A nanobody against a Marinimicrobia arsenate reductase

The surface this nanobody covers is a mostly helical patch on arsenate reductase from a Marinimicrobia bacterium. Two helical stretches and an adjoining loop present methionines and isoleucines among polar and acidic side chains.

The target: MSKNKSILFLCTGNSCRSQMAEGLGRKILKNFNVSSAGTNPENVNINAINSMMEIGIDISNYKSKKISIEKINNFDLVITLCGDAKDKCPIINSKKHIHWPIKDPSKFKGNHSQIMIGFSKVRDLIERKIIDLNENINFN

The starting nanobody: QVQLQESGGGLVQAGGSLRLSCAASGNTEGIRYMGWYRQAPGKEREFVAAIVDSGITAYADSVKGRFTISRDNAKNTVYLQMNSLKPEDTAVYYCASDNLAYWGQGTQVTVSS

This is the structural model for those sequences.
Amino acid sequence: MSKNKSILFLCTGNSCRSQMAEGLGRKILKNFNVSSAGTNPENVNINAINSMMEIGIDISNYKSKKISIEKINNFDLVITLCGDAKDKCPIINSKKHIHWPIKDPSKFKGNHSQIMIGFSKVRDLIERKIIDLNENINFN
Amino acid sequence: QVQLQESGGGLVQAGGSLRLSCAASGNTEGIRYMGWYRQAPGKEREFVAAIVDSGITAYADSVKGRFTISRDNAKNTVYLQMNSLKPEDTAVYYCASDNLAYWGQGTQVTVSS
């Protein structure tokens, strides 16, 4: 009887966090229409692609896309993944909004291994939050 | 506890082909991801291609259509078939595994014009 609710994962660049969240969301949130977008989009980050490959999820063909504030309000649930230091998402006026303050892994410094470990930790944090969301989601 | 050994590098003319191998040994049971990176003199190490145990692959844009990665899980070995080689493919090629935690010593690929 009910249509699938729409969920938007939103961050600034739509190249790392929200793309990984879309990939995980499509796998875990099967009764929902899952999308991602950014306010200042960049190409999908290769480290995000490789991190997701390690767990068997192919996001290599995903596209980064820009979204206006007006279109954000059309989603049943908006989840912002912006960090709180230098990378903040816009104010969301929808009735259903969740904020996950997650650091931008594209800003991590170190050698290749340290950076990839950082991406994998961000991926795993997002996965845990999506699993919890799937078990507890309430649109009231 | 994982050792990676590359082989198959060498000198080849532009337009030619090479096949690289990376054999994993030691505690290999948990390896899901194997990938290839390369480093030219004076440049940073860059991603080339990767494959996971499910068969999903990814490639850098600069090598798409020319390079093919494949995996023999029974031998714990990954292959990189490099076709239509260009001088800009000249580099040391490194094999890496999960989270880039294990690296081989590298194999030199030199493409002459």

Residues are numbered sequentially along each chain, with no antibody numbering scheme. All structures here, and all judgments of whether binding rises, falls or holds, come from computation and not from experiment.

At the start, the binder's CDR1 lies against target N50 and E54, CDR2 gathers around target M53, and CDR3 reaches target E54 and the helix running from H112 to S120. Framework residues meet target I46, N50 and H112. Every mutation is in the binder, and each variant is built on and compared with the template, the best design up to that point.

1. Does A50E + V52I + N99Y + L100T improve binding to the target? No, the prediction is a regression. In the template, binder A50 and V52 sit by target M53, N99 hydrogen-bonds to target E54, S113 and S120, and L100 rests on target H112 and M116. The variant cannot be placed reliably, and no single mutation can be blamed.

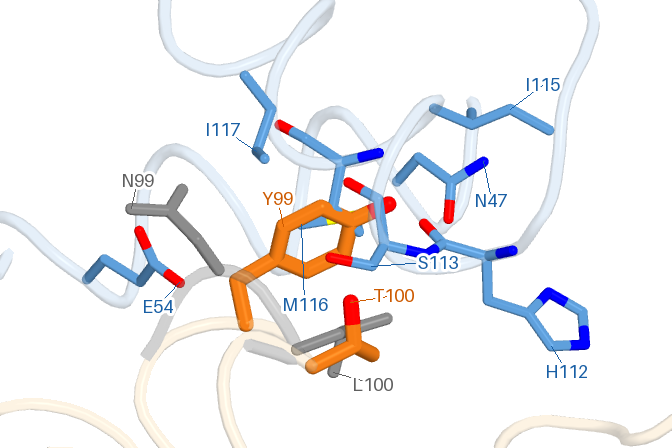
N99Y and L100T overlaid on the template's pose near target E54, H112 and M116, with old side chains gray, new ones orange and target residues blue. These views use one predicted model apiece and draw its polar contacts as dashes; only those that persist from model to model count as bonds in the text.

2. Would I56L + A58N + N99R be worth keeping? Yes, predicted binding improves greatly, and this becomes the template. In CDR2, L56 stays on target M53 and D58, while N58 adds target I49 to its M53 contact. In CDR3, R99 keeps the backbone hydrogen bonds to target E54 and S113, though binder R32 loses its bond to the E54 backbone. Wider coverage and a positive charge near a glutamate may both help, but the credit is shared.

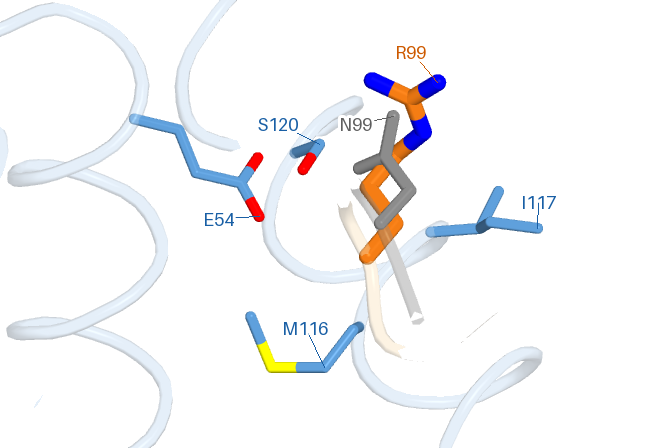
N99R with target E54, M116, I117 and S120.

3. With D98L, would the binder hold the target more firmly? No, less firmly, according to the model. Leucine removes a negative charge from beside target E54 and reaches target M116, which sounds favorable. However, the neighboring R99 gains a salt bridge to E54 while losing its backbone bond there and its contact with target I117, and it approaches the positive target R123. That rearrangement may outweigh the benefit.

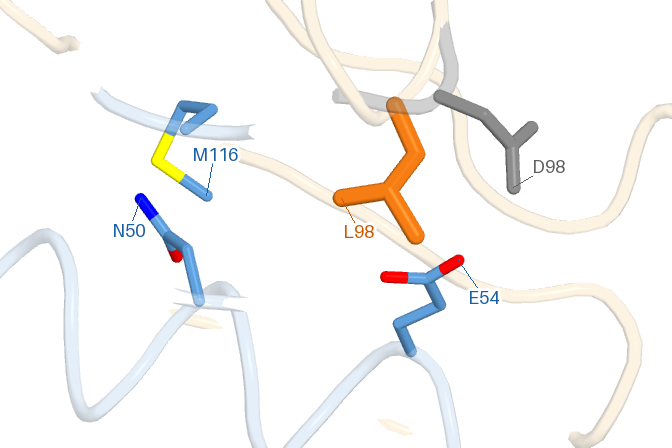
D98L with target N50, E54 and M116.

4. How would Y33F + A50F + R99H + L100F change the interaction? It is predicted to weaken it greatly. The mutations remove the hydroxyl by which binder Y33 bonds to target N50, and put rings at three positions facing target M53, E54 and M116. Crowding is plausible, but without a dependable model of the complex it remains a guess.

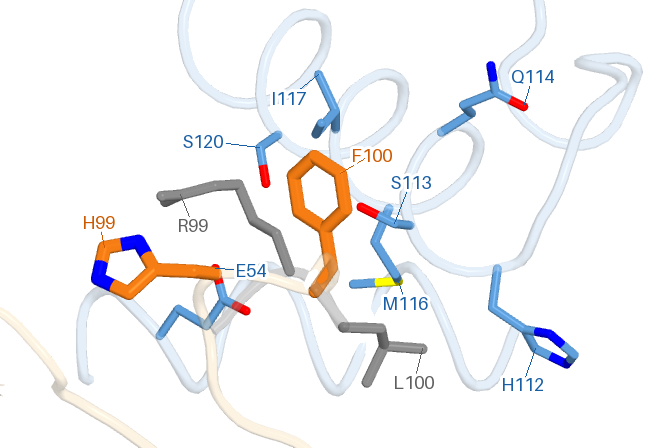
R99H and L100F overlaid on the template's pose near target E54, H112 and M116.

5. What is the verdict on V52T + D98Y + R99A? Strongly detrimental, by prediction. Threonine brings polarity to the binder's contact with target M53, tyrosine adds bulk beside target E54, and alanine removes the long side chain lying along target I117 and S120. Any of these could explain why no convincing binding arrangement emerges.

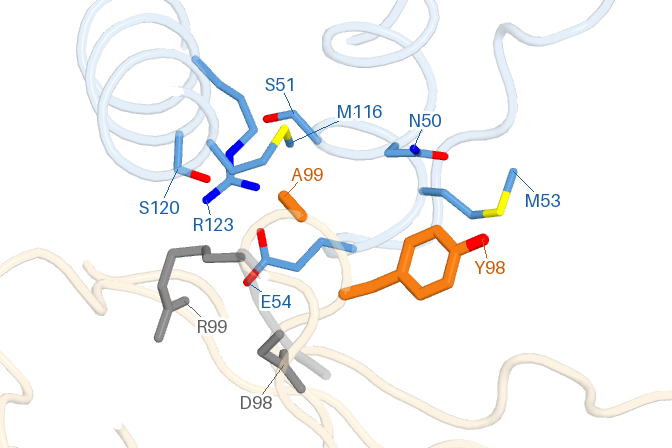
R99A and D98Y with target M53, E54, M116 and S120.

6. Does Y33F + T57K + N58L + D98E gain affinity? No, predicted affinity falls sharply. Binder N58 loses its amide next to target I49 and M53, a charge arrives at position 57 on the edge of M53, and position 98 stays acidic near target E54. The variant's placement is too uncertain to separate these effects from that of Y33F.

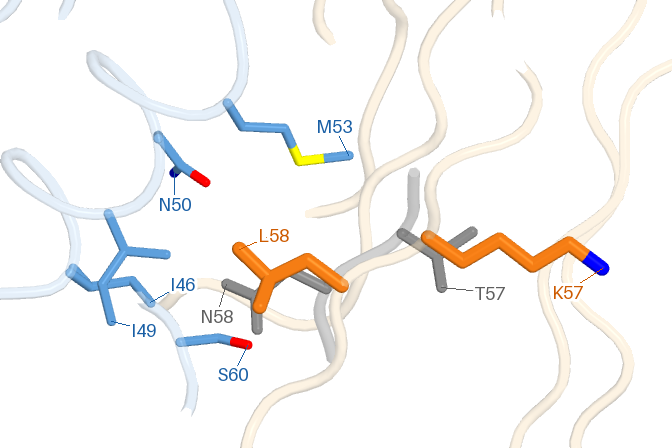
N58L and T57K with target I49, N50 and M53.

7. Is L56Y an improvement? No, it is a large predicted regression. The template's leucine fits against target M53 and D58, where the helix gives way to a loop. With tyrosine, the binder finds no reliable position. Since isoleucine also sits here in the starting design, the site appears to suit a compact aliphatic side chain better than a long, polar-tipped ring.

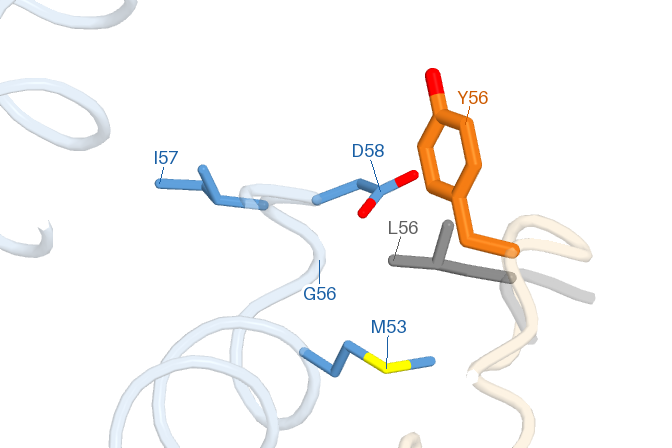
L56Y with target M53, G56 and D58.

8. If Y33F were adopted alone, would it be worth keeping? Yes, computed binding improves, and it joins the template. This CDR1 ring still lies against target N50 and E54, but gives up its hydrogen bond to N50. Perhaps that bond does not repay the cost of taking a hydroxyl out of water. The result also suggests that the other mutations account for the losses in variants 4 and 6.

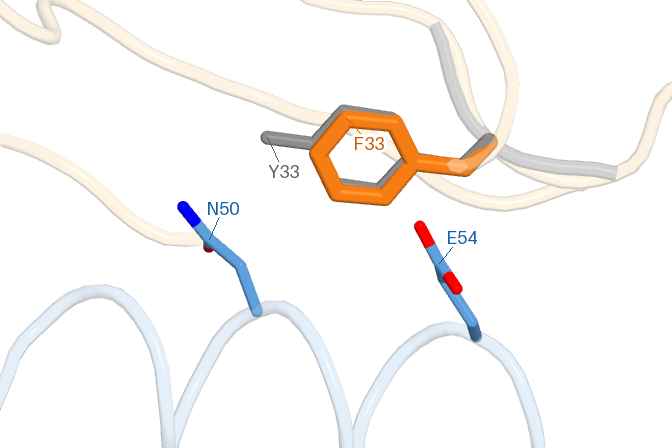
Y33F with target N50 and E54.

9. Would I51H + Y59Q + L100I + A101V give a firmer hold? No, the predicted hold is much looser. Binder I51, Y59 and A101 have little or no target contact, whereas L100 lies against target H112, S113 and M116. Beta-branched residues might distort CDR3, or the other mutations might unsettle CDR2. No trustworthy complex is available to decide.

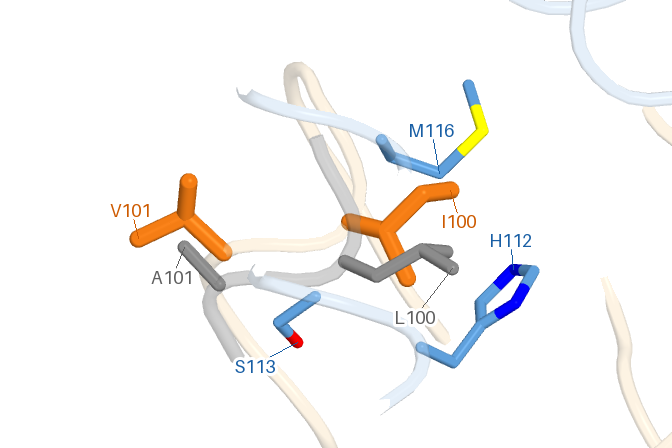
L100I and A101V with target H112, S113 and M116.

10. What would A50G + V52I + D98L + A101G do to the interaction? It is expected to strengthen it, and all four mutations enter the template. Binder L98 now lies against target N50, E54 and M116 and makes a backbone hydrogen bond to target H112. G101 bonds through its backbone to target S113, and framework Y37 gains a bond to H112. Binder I52 keeps the contact with target M53, and F33 shifts from E54 toward that methionine. D98L alone is unfavorable in variant 3, so its setting seems to matter. The glycines may let the loops settle closer, though no mutation is isolated here.

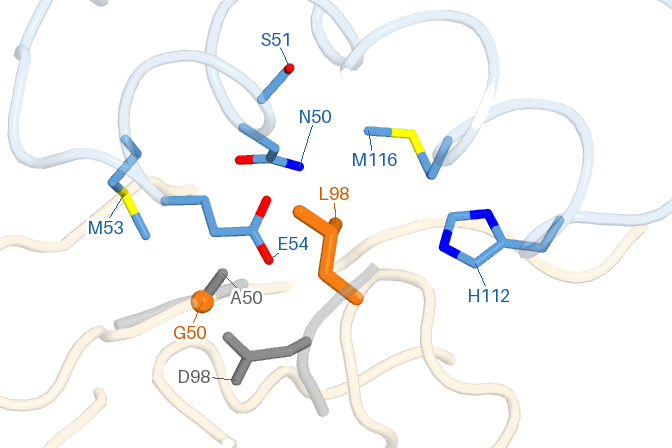
D98L and A50G with target N50, M53, E54, H112 and M116.

11. How does N58T + L98M + R99Y + G101N fare? It is predicted to be detrimental. Binder T58 preserves the contacts of N58, which by now include a hydrogen bond to target N50. But M98 no longer reaches target N50 or E54, Y99 trades a salt bridge with E54 for neutral hydrogen bonds, and N101 loses the backbone bond to target S113. Binder F33 and I52 also leave target M53. These losses together probably explain the decline.

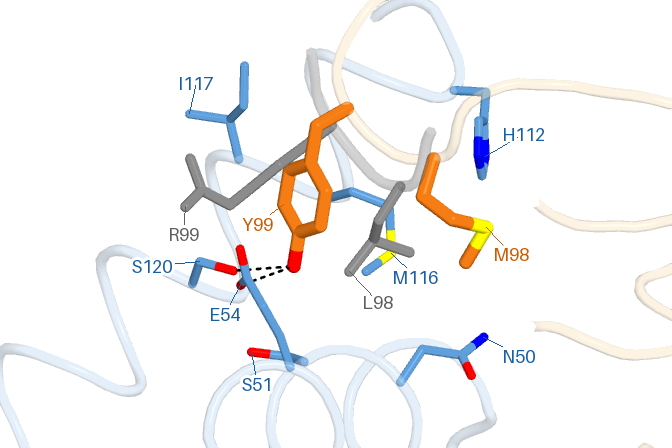
R99Y and L98M with target N50, E54, M116 and S120.

12. Is G50K a gain-of-affinity mutation? No, it cuts predicted affinity steeply. The binder's G50, in CDR2, only grazes target M53, and with lysine there the model cannot settle on a complex. Such light contact may mean that there is little room, and a long, charged side chain could push the surfaces apart.

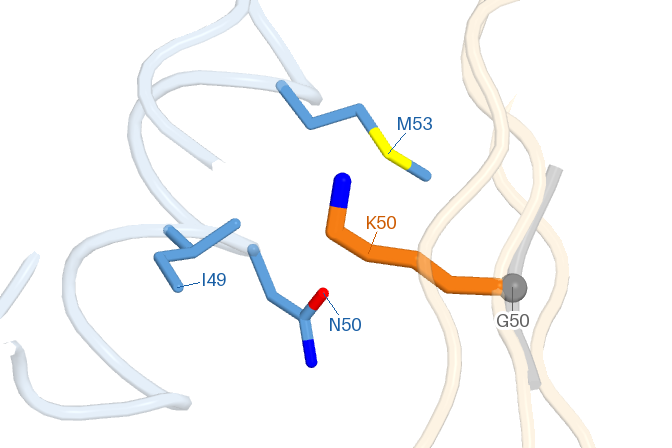
G50K overlaid on the template's pose near target I49, N50 and M53.

13. Does G50E represent an improvement? No, the computed regression is large. Glutamate in the same spot beside target M53 also leaves the binder without a credible placement. Both charges fare badly, which points to size or the cost of burying a charge. Variants 1 and 4, which also enlarge this residue, fit that reading.

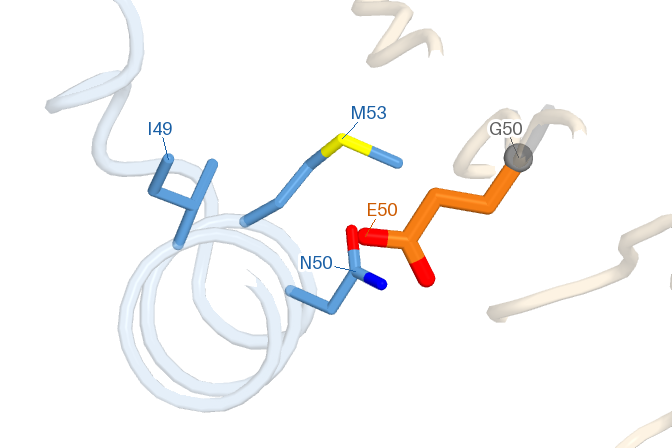
G50E overlaid on the template's pose near target I49, N50 and M53.

14. Would F33L + N58T + Y59R + R99W be worth adopting? No, modelled binding declines severely. Binder W99 spreads across both target helices and hydrogen-bonds to target S113, M116 and S120, but cannot form the salt bridge with target E54. Meanwhile binder L98 loses target E54 and M116, L33 loses target N50, and L56 loses target D58. T58 keeps its contacts and R59 makes no lasting ones. The tryptophan may be gaining its contacts at its neighbors' expense.

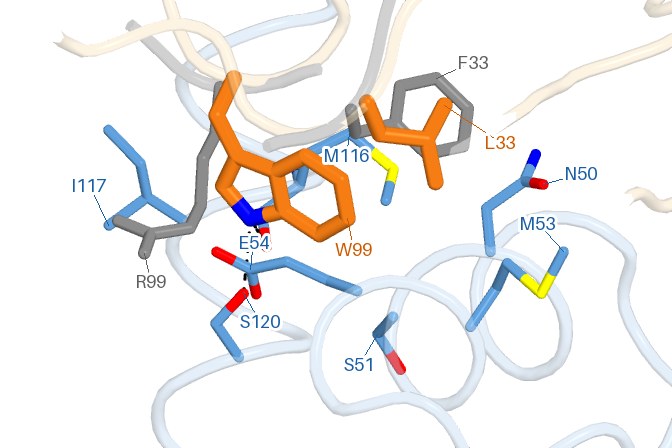
R99W and F33L with target N50, M53, E54, M116 and S120.

15. With L56F + T57S + N58Y, would the binder grip more firmly? No, far less firmly in the prediction. Rings replace the binder's L56 and N58, which flank target M53, and the amide that bonds to target N50 is gone. The resulting complex is uncertain, but the outcome echoes L56Y and suggests that this part of CDR2 takes aromatic bulk poorly.

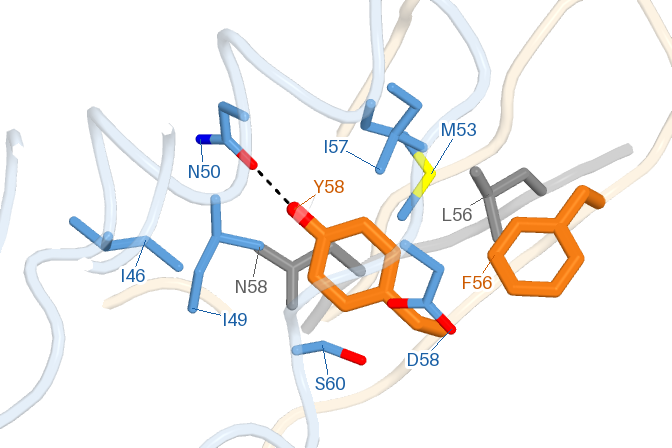
N58Y and L56F with target I49, N50, M53 and D58.

16. How would R32L + N58L + R99Y + L100F affect the interaction? It should weaken it greatly, the calculation indicates. In the template, binder R32 bonds to the backbone of target E54, R99 pairs with its charge, N58 bonds to target N50, and L100 only brushes target S113. Removing these polar anchors together is a likely cause, although no reliable structure confirms it.

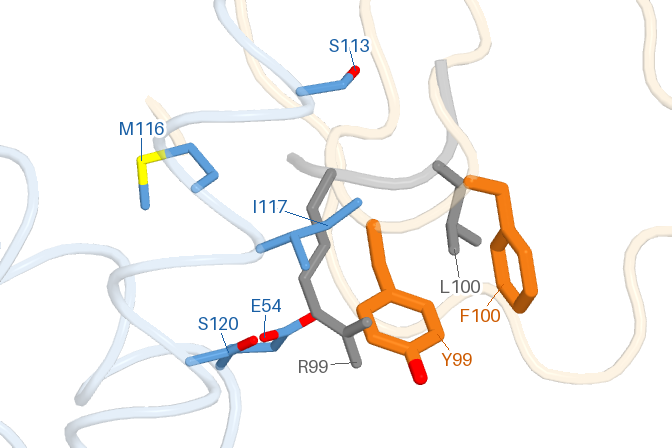
R99Y and L100F overlaid on the template's pose near target E54, S113 and M116.

17. What is the verdict on G50A + L56I + N58A + R99N? The predicted effect is strongly detrimental. These mutations restore starting residues, undoing variant 2 and one glycine of variant 10. Binder position 58 loses the side chain that reaches target I49 and N50, and position 99 loses the charge facing target E54. No clear placement results, which suggests that the later mutations rely on some of the ones reversed.

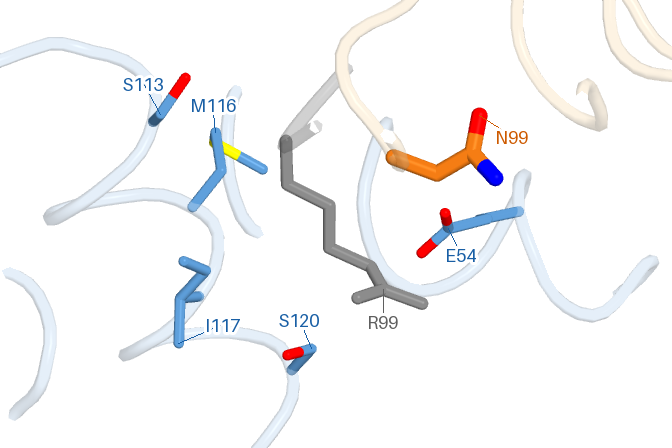
R99N overlaid on the template's pose near target E54, M116 and I117.

18. Does L98I raise affinity? No, predicted affinity drops by a wide margin. Isoleucine still touches target M116 but no longer reaches target N50 or E54, and its backbone bond moves from target H112 to S113. Framework Y37 loses H112, although R45 gains a backbone bond to it. The two side chains are isomers, so shape is the likely cause: leucine branches farther from the backbone and seems better able to span the two helices.

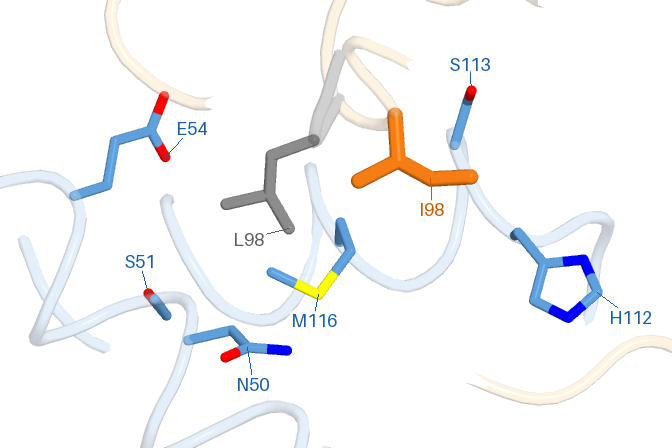
L98I with target N50, E54, H112, S113 and M116.

The best design overall is variant 10, which carries Y33F + A50G + V52I + I56L + A58N + D98L + N99R + A101G relative to the start. It is predicted to bind far better than the starting nanobody, and its interface is modelled with confidence.

Its sequence: QVQLQESGGGLVQAGGSLRLSCAASGNTEGIRFMGWYRQAPGKEREFVAGIIDSGLTNYADSVKGRFTISRDNAKNTVYLQMNSLKPEDTAVYYCASLRLGYWGQGTQVTVSS

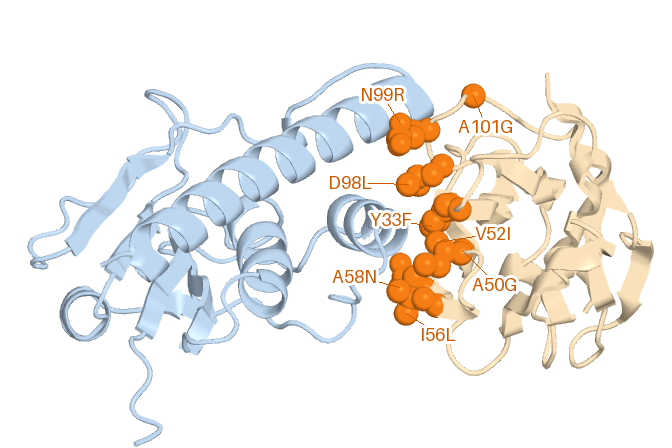
The whole final complex, with the target pale blue, the binder pale orange and the side chains that differ from the start as orange spheres.

On this target, the predictions favor a nonpolar collar around target M53, made of phenylalanine at binder position 33 and aliphatic side chains at 52 and 56. Beside it, a small polar residue at 58, here asparagine, touches target I49 and bonds to target N50. In CDR3 they favor leucine at 98 to span target N50, E54 and M116, in the company of glycines at 50 and 101 and isoleucine at 52. Arginine at 99 pairs with target E54 while lying along target M116 and I117. Binder R32 holds the E54 backbone, G101 bonds to target S113, and the framework contributes Y37 and W103 at target H112 and F47 at target I46 and N50.

The clearest things to avoid, each tested alone, are a long charged residue at binder position 50, tyrosine at 56 and isoleucine at 98, and a hydroxyl on the ring at 33 is also disfavored. Rings at 58, 99 or 100 appear only in poorer variants, but always with other mutations, so the case against them is weaker.